# Shaping a minibinder for a subunit of DNA polymerase V

The target is the autoproteolytic subunit of bacterial translesion DNA polymerase V: MGRMSSYGNPAQDHLEKTISLDSLLDIDAPHTYLVRAHGDSMTGAGIFDGDVLVVSRALTARHGDIVIAAINGDSFVKRFTSQSGQLVLCSENPRYPPRYILEGDELLIWGVVTDSIRRHGNHG

The starting binder has 65 residues: EPEKLSEAEKEAVMDDFYRRMKEVAALIDNSSSPERLAEFLKKYRELDRAEKEFRKKYGVKNKNL

This is the structural model for those sequences.
């Protein structure tokens, strides 16, 4: 009797009954884009090389948001912050300095990162 | 003719720029006055320009997105 109950479903108390990824992540929305992360600048926020980022182009960036930004033609994943009235794009990795948006910079906040997706395990 | 640097030498120079930029950024984290902010931004702008000039001269690409 006890052995049979442990063979049923060991994760039963932790199961979600139904998850719609389309509803959860807004994947079918016209403002939703998937972007693959590259590099190590956001590891402190749990975003690692190769992760898929769910990005909204309908949201306006606010302090604390993770954004896709284009600075002078190069694309970055950064944390959007304001410090003493100064816009600063921050990495979530202590190796890299904050990026102050300076006079002459061409800045575009392309979208707000709402979710990240990481595949575990490689099969090859 | 452009000066040659190894990839390790380029990385060391970039790490030095990052260290110096972080040191200057710490001054802003300790200041609330507009005068201190302006002083910090001037120093940071000088470092940012030097770093960008180095990247352009030696073909160092951003590790981005």
């Amino acid at each position: 009797m006890g052995r049979m109950s442990s063979y049923g479903n060991p994760a039963q108390d932790h199961l979600e009954k139904t998850i719609s990824l389309d509803s959860l992540l807004d994947i079918d929305a016209p403002h939703t884009y998937l972007v693959r992360a590259h590099g190590d600048s956001m590891t402190g926020a749990g975003i690692f090389d190769g992760d898929v980022l769910v990005v909204s182009r309908a949201l306006t960036a606010r302090h604390g948001d993770i954004v896709i930004a284009a600075i002078n033609g190069d694309s970055f994943v950064k944390r959007f912050t304001s410090q003493s009235g100064q816009l600063v794009l921050c990495s979530e990795n202590p190796r890299y300095p904050p990026r102050y948006i300076l006079e002459g910079d061409e800045l575009l906040i392309w979208g707000v990162v709402t979710d990240s997706i990481r595949r575990h395990g490689n099969h090859g | 003719e452009p000066e040659k640097l190894s990839e390790a030498e380029k990385e060391a120079v970039m790490d030095d720029f990052y260290r110096r930029m972080k040191e200057v950024a710490a001054l802003i984290d300790n200041s609330s006055s507009p005068e201190r902010l302006a002083e910090f931004l001037k120093k940071y702008r000088e470092l940012d320009r030097a770093e960008k000039e180095f990247r352009k001269k030696y073909g160092v690409k951003n590790k981005n997105l």

The binder lays two helices against a target loop running from Pro94 to Leu102, rich in prolines, tyrosines and arginines. Its tail reaches the target strand around Phe76. All structures here are computer models, and every effect on binding is predicted from them, not measured. Each variant is built on the current lead, the best design so far.

## The helices and the proline-rich loop

The first variant changes binder lysine 22 to aspartate and leucine 37 to asparagine. Lys22 hydrogen bonds to the target backbone at Pro94 and Arg95 and lies against Arg95, Tyr96 and Pro97; Leu37 has no lasting target contact. With the starting design as the baseline, the pair sharply lowers predicted affinity. No reliable bound arrangement emerges. Aspartate cannot donate lysine's hydrogen bonds, though either change could be responsible.

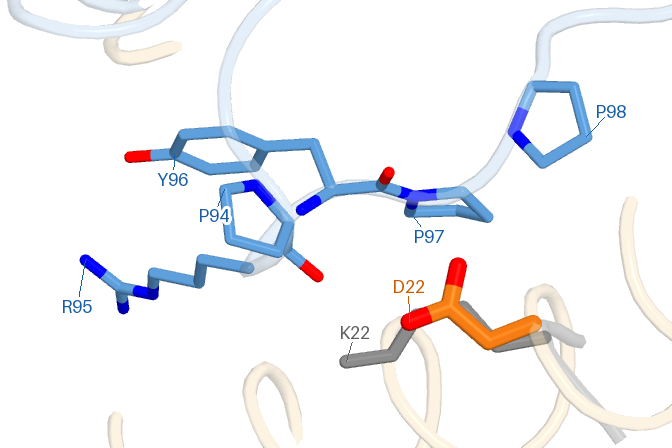
Lysine 22 (gray) to aspartate (orange), overlaid on the earlier pose, with target Pro94 through Pro98 in blue. The close-ups each come from a single predicted structure, whose polar contacts are dashed; the discussion ignores those that don't recur across predictions.

Next, binder tyrosine 44 becomes histidine. Tyr44 hydrogen bonds to the backbone of target Pro98 and rests against target Tyr100. With histidine present, modelled binding appears greatly diminished. The binder's placement is uncertain, but the shorter side chain may be unable to reach both partners.

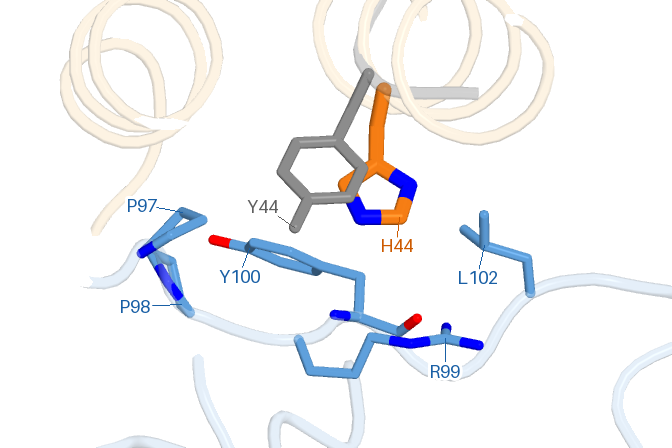
Tyrosine 44 to histidine, overlaid on the earlier pose beside target Pro98 and Tyr100.

Another variant changes the same tyrosine 44 to methionine, along with phenylalanine 40 to glutamate at a binder position with no regular target partner. Placed in the current lead, they shift predicted binding very unfavorably, leaving no dependable pose. Methionine lacks the hydroxyl and ring, while glutamate might disturb the binder's own fold.

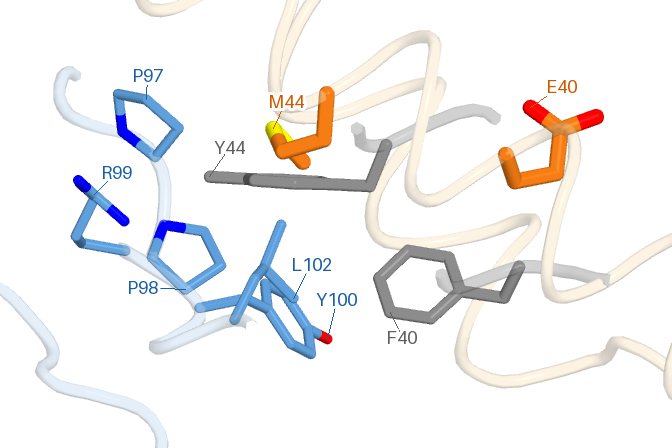
Tyrosine 44 to methionine and phenylalanine 40 to glutamate, with target Pro98, Tyr100 and Leu102.

Binder tyrosine 44 to tryptophan comes with leucine 65 to lysine. At the tail's tip, Leu65 touches target Ser75, Phe76 and Val77 and shares a backbone hydrogen bond with target His38. In this variant, the computed interaction is weakened, and its contacts are unresolved. Tryptophan's different hydrogen-bonding geometry or lysine's charge could be the cause.

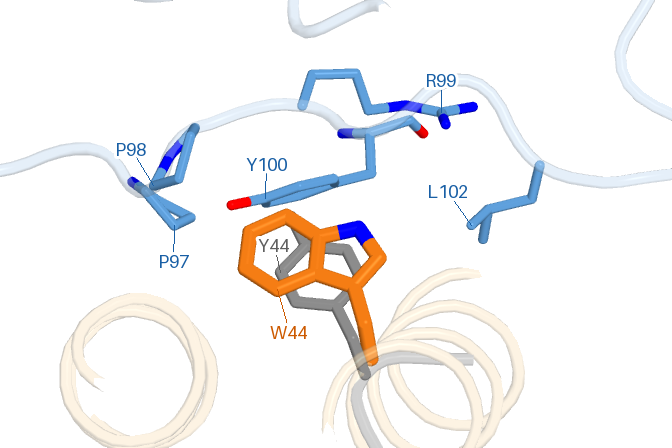
Tyrosine 44 to tryptophan, overlaid on the earlier pose near target Pro98 and Tyr100.

On the second helix, binder phenylalanine 40 becomes glutamine and leucine 41 becomes aspartate. Of the two, only Leu41 steadily touches the target, at Gln86 and Tyr100. This binder is expected to bind far less avidly than the current lead. It finds no convincing placement, perhaps because losing two hydrophobic side chains undermines both fold and interface.

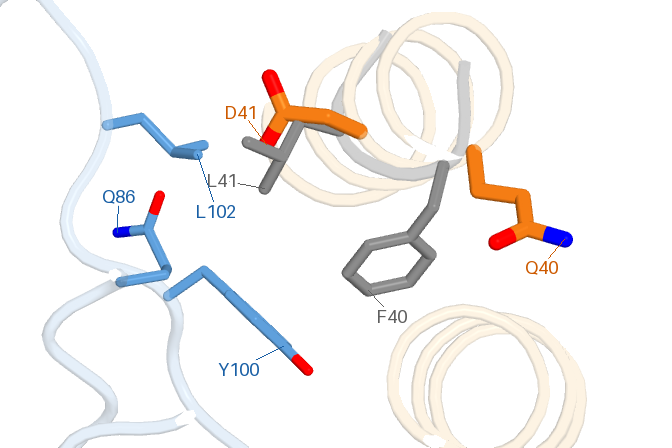
Leucine 41 to aspartate and phenylalanine 40 to glutamine, overlaid on the earlier pose with target Gln86, Tyr100 and Leu102.

Binder lysine 22 to alanine, on its own, trims the side chain that reaches the target backbone at Pro94 and Arg95. Predicted binding goes down. The new pose is unclear, but the result suggests that lysine's long chain and hydrogen-bonding tip help hold the loop.

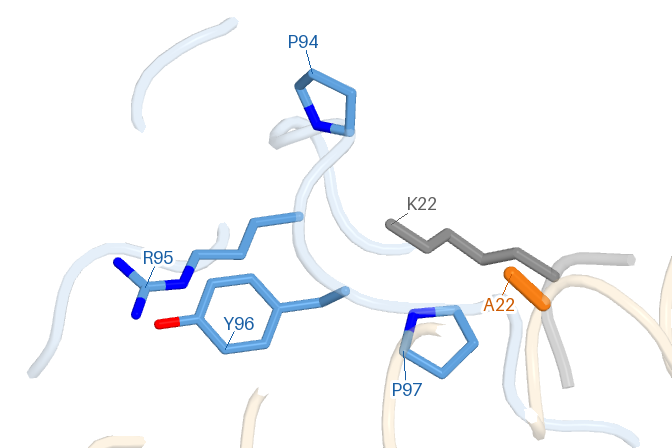
Lysine 22 to alanine, with target Pro94 through Pro97.

## The tail and the strand around Phe76

The starting design is still the current lead when binder serine 31 becomes lysine and asparagine 64 becomes glutamate. Ser31 sits in a loop without a steady partner, while Asn64 leans on target Phe76. Against that baseline, the pair lowers predicted affinity. With no trustworthy pose, contacts cannot explain the drop or assign it to either change.

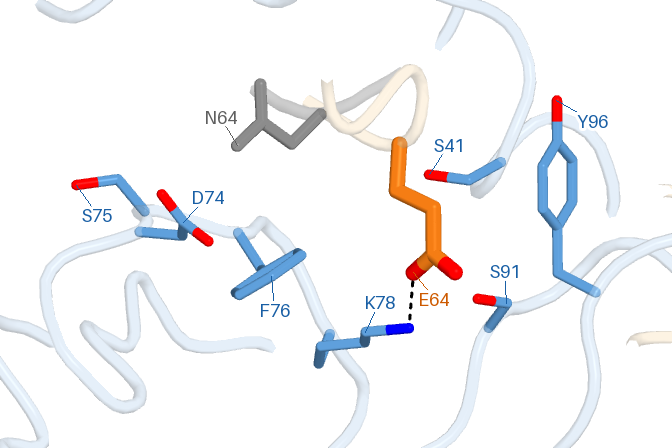
Asparagine 64 to glutamate, with target Asp74, Phe76 and Lys78.

Binder leucine 65 to glutamine puts a polar amide where leucine meets target Ser75, Phe76 and Val77. In its presence, computed binding appears much diminished. The model cannot place the binder with confidence, which suggests that leucine serves as a hydrophobic anchor for the tail.

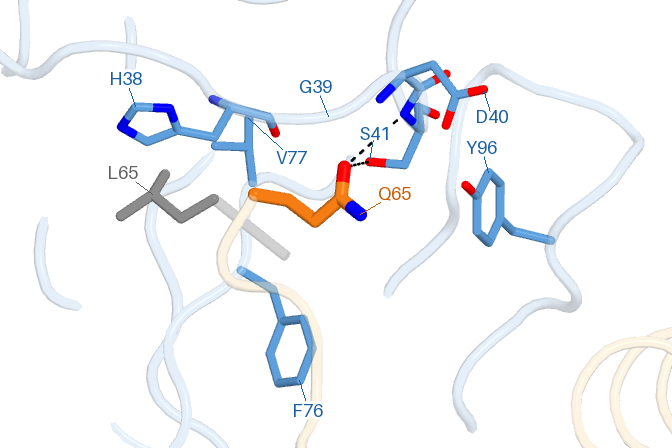
Leucine 65 to glutamine, with target His38, Phe76 and Val77.

That same leucine 65 next becomes tyrosine, while binder alanine 25, tucked against target Pro98 and Tyr100, becomes isoleucine. Put into the current lead, these changes shift predicted binding strongly for the worse. No clear pose results. Both add bulk, so crowding at either site is plausible.

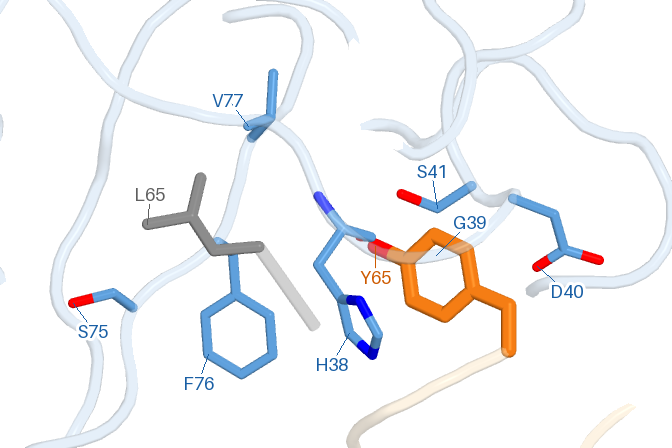
Leucine 65 to tyrosine, overlaid on the earlier pose near target His38, Ser75, Phe76 and Val77.

Binder lysine 63 to glutamate reverses a charge in the tail, where Lys63 lies near the positive Arg95 of the target. In this variant, the modelled interaction is strengthened, and it becomes the current lead. Glu63 forms a salt bridge with target Lys78 and nestles against target Phe76 and Tyr96. Binder Leu65 gains contact with target Ile68 but loses its backbone bond to target His38. Trading repulsion for attraction probably explains the gain.

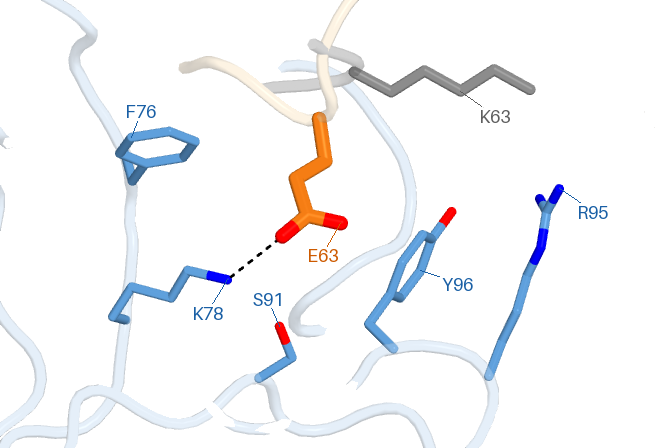
Lysine 63 to glutamate, with target Phe76, Lys78, Arg95 and Tyr96.

With Glu63 in place, binder asparagine 64 to glutamate is tried alone. Asn64 now only grazes target His38, Asp74, Ser75 and Phe76. This binder is expected to bind about as avidly as the current lead, and the change is not kept. Glu64 settles against target Asp74 and Phe76, but repulsion from the aspartate may cancel the closer fit.

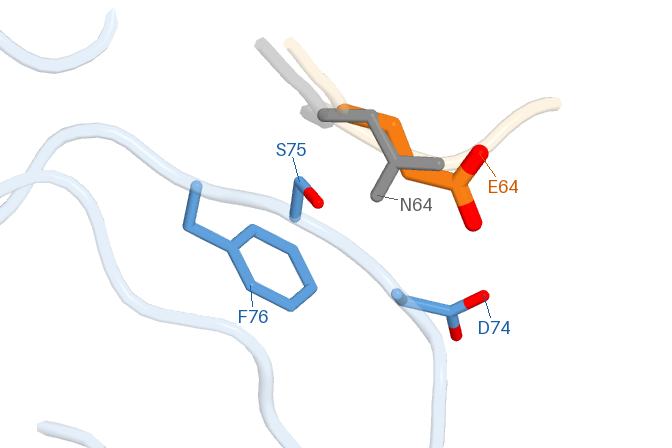
Asparagine 64 to glutamate, with target Asp74, Ser75 and Phe76.

## Around Tyr100 and the target's arginines

On the first helix, binder isoleucine 28, which touches target Tyr100, becomes methionine. Computed binding goes down. Met28 still meets the ring, but neighboring binder Asp29 loses its hydrogen bond to it. The stiffer, branched isoleucine may hold this corner in better alignment.

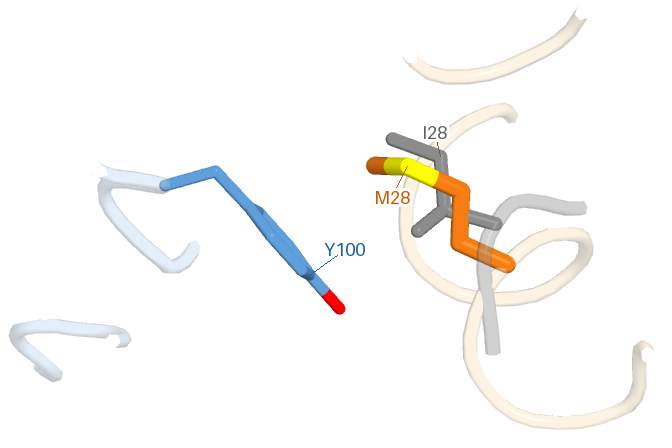
Isoleucine 28 to methionine, with target Tyr100.

Binder glutamate 11 to lysine is paired with asparagine 64 to phenylalanine. Glu11 makes a salt bridge with target Arg95, while Asn64 brushes the target strand. Relative to the current lead, the pair greatly lowers predicted affinity, and the pose becomes unreliable. Lysine probably repels the arginine, although the bulky phenylalanine could also contribute.

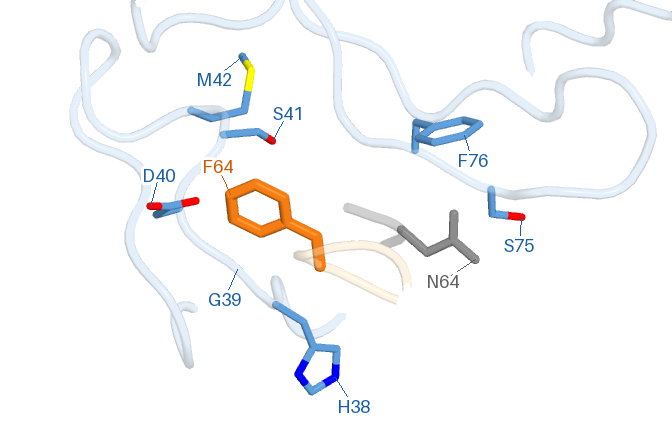
Asparagine 64 to phenylalanine, overlaid on the earlier pose near target His38, Ser75 and Phe76.

Binder aspartate 48 to threonine is paired with asparagine 64 to glutamate. Asp48 makes a salt bridge with target Arg99, and Asn64 has only its glancing contacts. With both changes present, predicted binding appears greatly enhanced, and both pass into the current lead.

Thr48 has no steady target contact, but binder Glu51 now pairs with target Arg99. Binder Lys52 gains a salt bridge to target Asp74 and a hydrogen bond to the backbone of target Asn72. Glu64 rests against target Phe76 and the like-charged Asp74, and its backbone bonds to target His38. Because Glu64 alone made little difference on the same lead, the gain seems to need Thr48, alone or in combination. Removing the aspartate may let nearby charges find better partners.

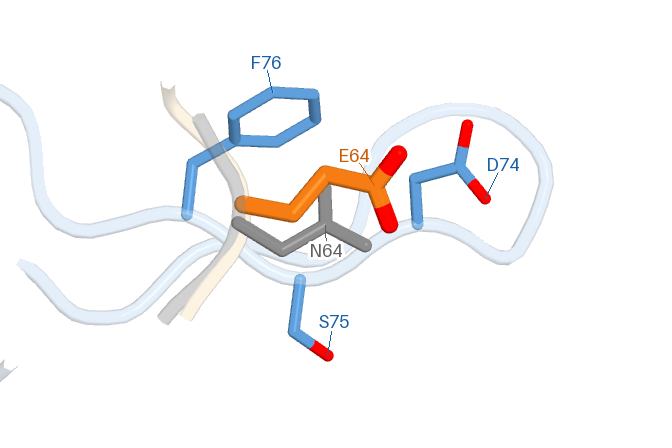
Asparagine 64 to glutamate, beside target Asp74, Ser75 and Phe76.

Binder tyrosine 18, which spreads across target Arg95, Tyr96 and Pro97, next becomes leucine. Placed in the new lead, leucine shifts modelled binding very unfavorably. No pose is well supported, but a broad aromatic face probably suits the proline and its neighbors better than a small branched group.

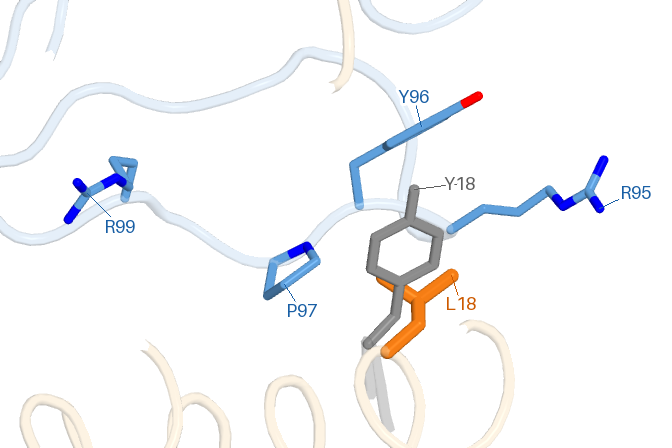
Tyrosine 18 to leucine, with target Arg95, Tyr96, Pro97 and Arg99.

Binder lysine 22 to arginine comes with leucine 41 to lysine. Lys22 holds the target backbone at Pro94 and Arg95 and touches Pro97; Leu41 now just skims target Leu102. In this variant, the predicted interaction is weakened. Arg22 keeps lysine's contacts, binder Lys41 and Tyr44 meet target Leu102, and binder Thr48 meets target Arg99. However, binder Ala25 loses target Pro98, and binder Ile28 and Asp29 lose target Tyr100. Either change may tip the helices away from that patch.

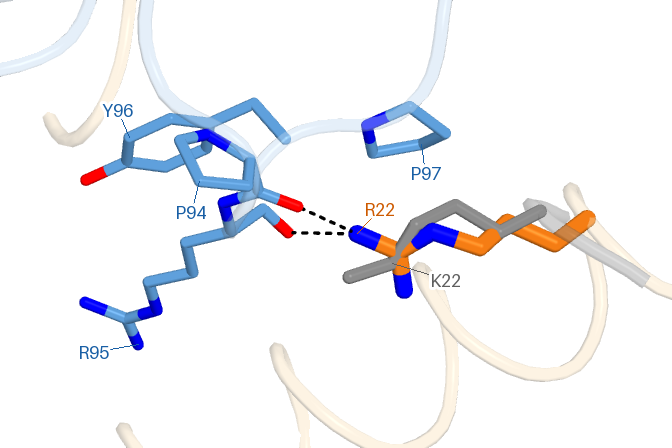
Lysine 22 to arginine, with target Pro94 through Pro97.

## The tail between Asp74 and Lys78

Binder aspartate 29 becomes histidine and glutamate 63 becomes glutamine. Asp29 hydrogen bonds to target Tyr100. Glu63 now forms salt bridges with target Lys78 and Arg99, bonds to Ser91, and touches Ser41, Phe76 and Tyr96. This binder is expected to bind less avidly than the current lead. His29 scarcely reaches the target, and Gln63 gives up the salt bridges for contacts with target His38, Gly39 and Asp40. Binder Lys52 also loses its bridge to target Asp74. The lost charge pairs and Tyr100 bond are both plausible causes.

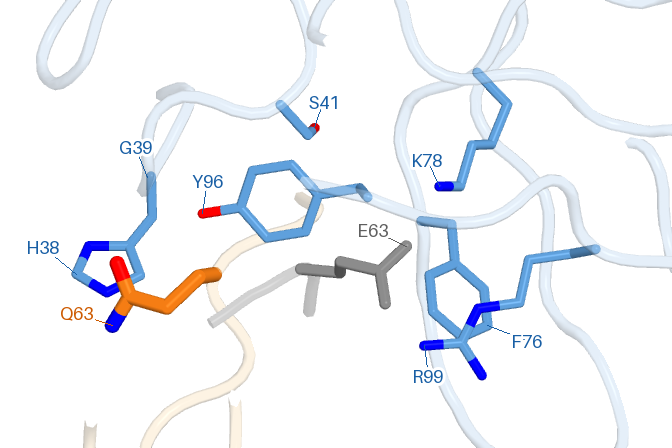
Glutamate 63 to glutamine, with target His38, Lys78, Tyr96 and Arg99.

Binder aspartate 15 becomes glutamate and glutamate 64 becomes glutamine. Asp15 pairs with target Arg95, while Glu64 lies against target Asp74 and Phe76 and bonds through its backbone to target His38. Predicted binding goes down. Glu15 keeps the salt bridge, and Gln64 replaces repulsion with a hydrogen bond to target Asp74, though the His38 bond disappears. These contacts do not clearly explain the decline.

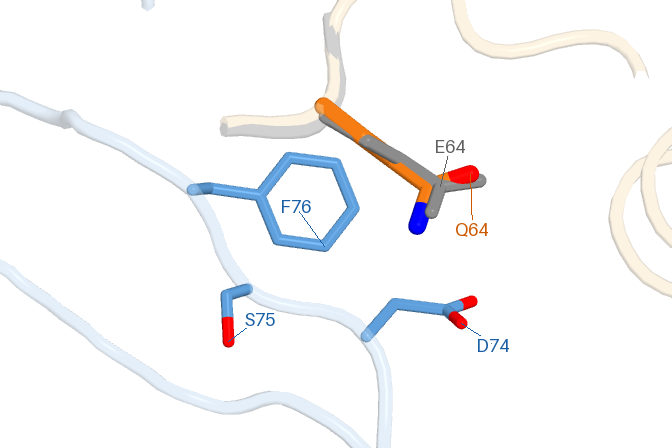
Glutamate 64 to glutamine, with target Asp74, Ser75 and Phe76.

## The whole interface

The best design carries aspartate 48 to threonine, lysine 63 to glutamate and asparagine 64 to glutamate. Its interface is confidently modelled, and it is predicted to bind far better than the starting design.

Its sequence is: EPEKLSEAEKEAVMDDFYRRMKEVAALIDNSSSPERLAEFLKKYRELTRAEKEFRKKYGVKNEEL

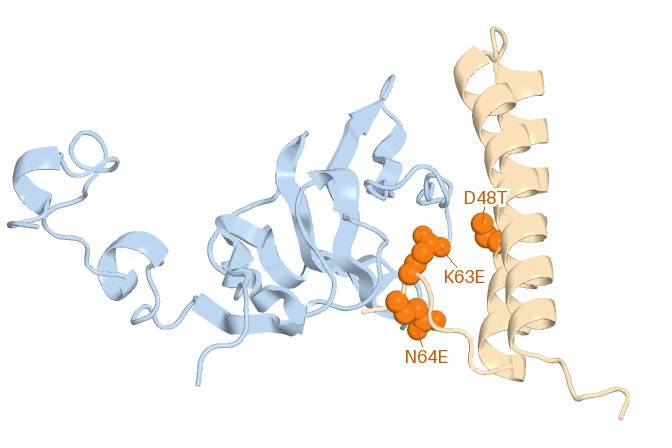
The final complex, with the target pale blue, the binder pale orange and the changed side chains as orange spheres.

Against the target's proline-rich loop, the predictions favor tyrosines at binder positions 18 and 44, a long hydrogen-bond donor such as lysine at 22, and branched isoleucine at 28. Single changes support each of these. A small residue at 25, aspartate at 29 and acids at 11 and 15 facing target Arg95 also appear useful, though these positions were changed only in pairs.

In the binder's tail, the predictions favor glutamate at 63, facing target Lys78 and Arg99, and hydrophobic leucine at 65. Glutamate at 64 accompanies a gain only alongside threonine at 48, where binder Glu51 and Lys52 pair with target Arg99 and Asp74. The models argue against replacing either tyrosine, making the tail's tip polar, putting positive charge at 11 or 63, or swapping the second helix's hydrophobic residues for polar ones, although that last warning also rests on paired changes.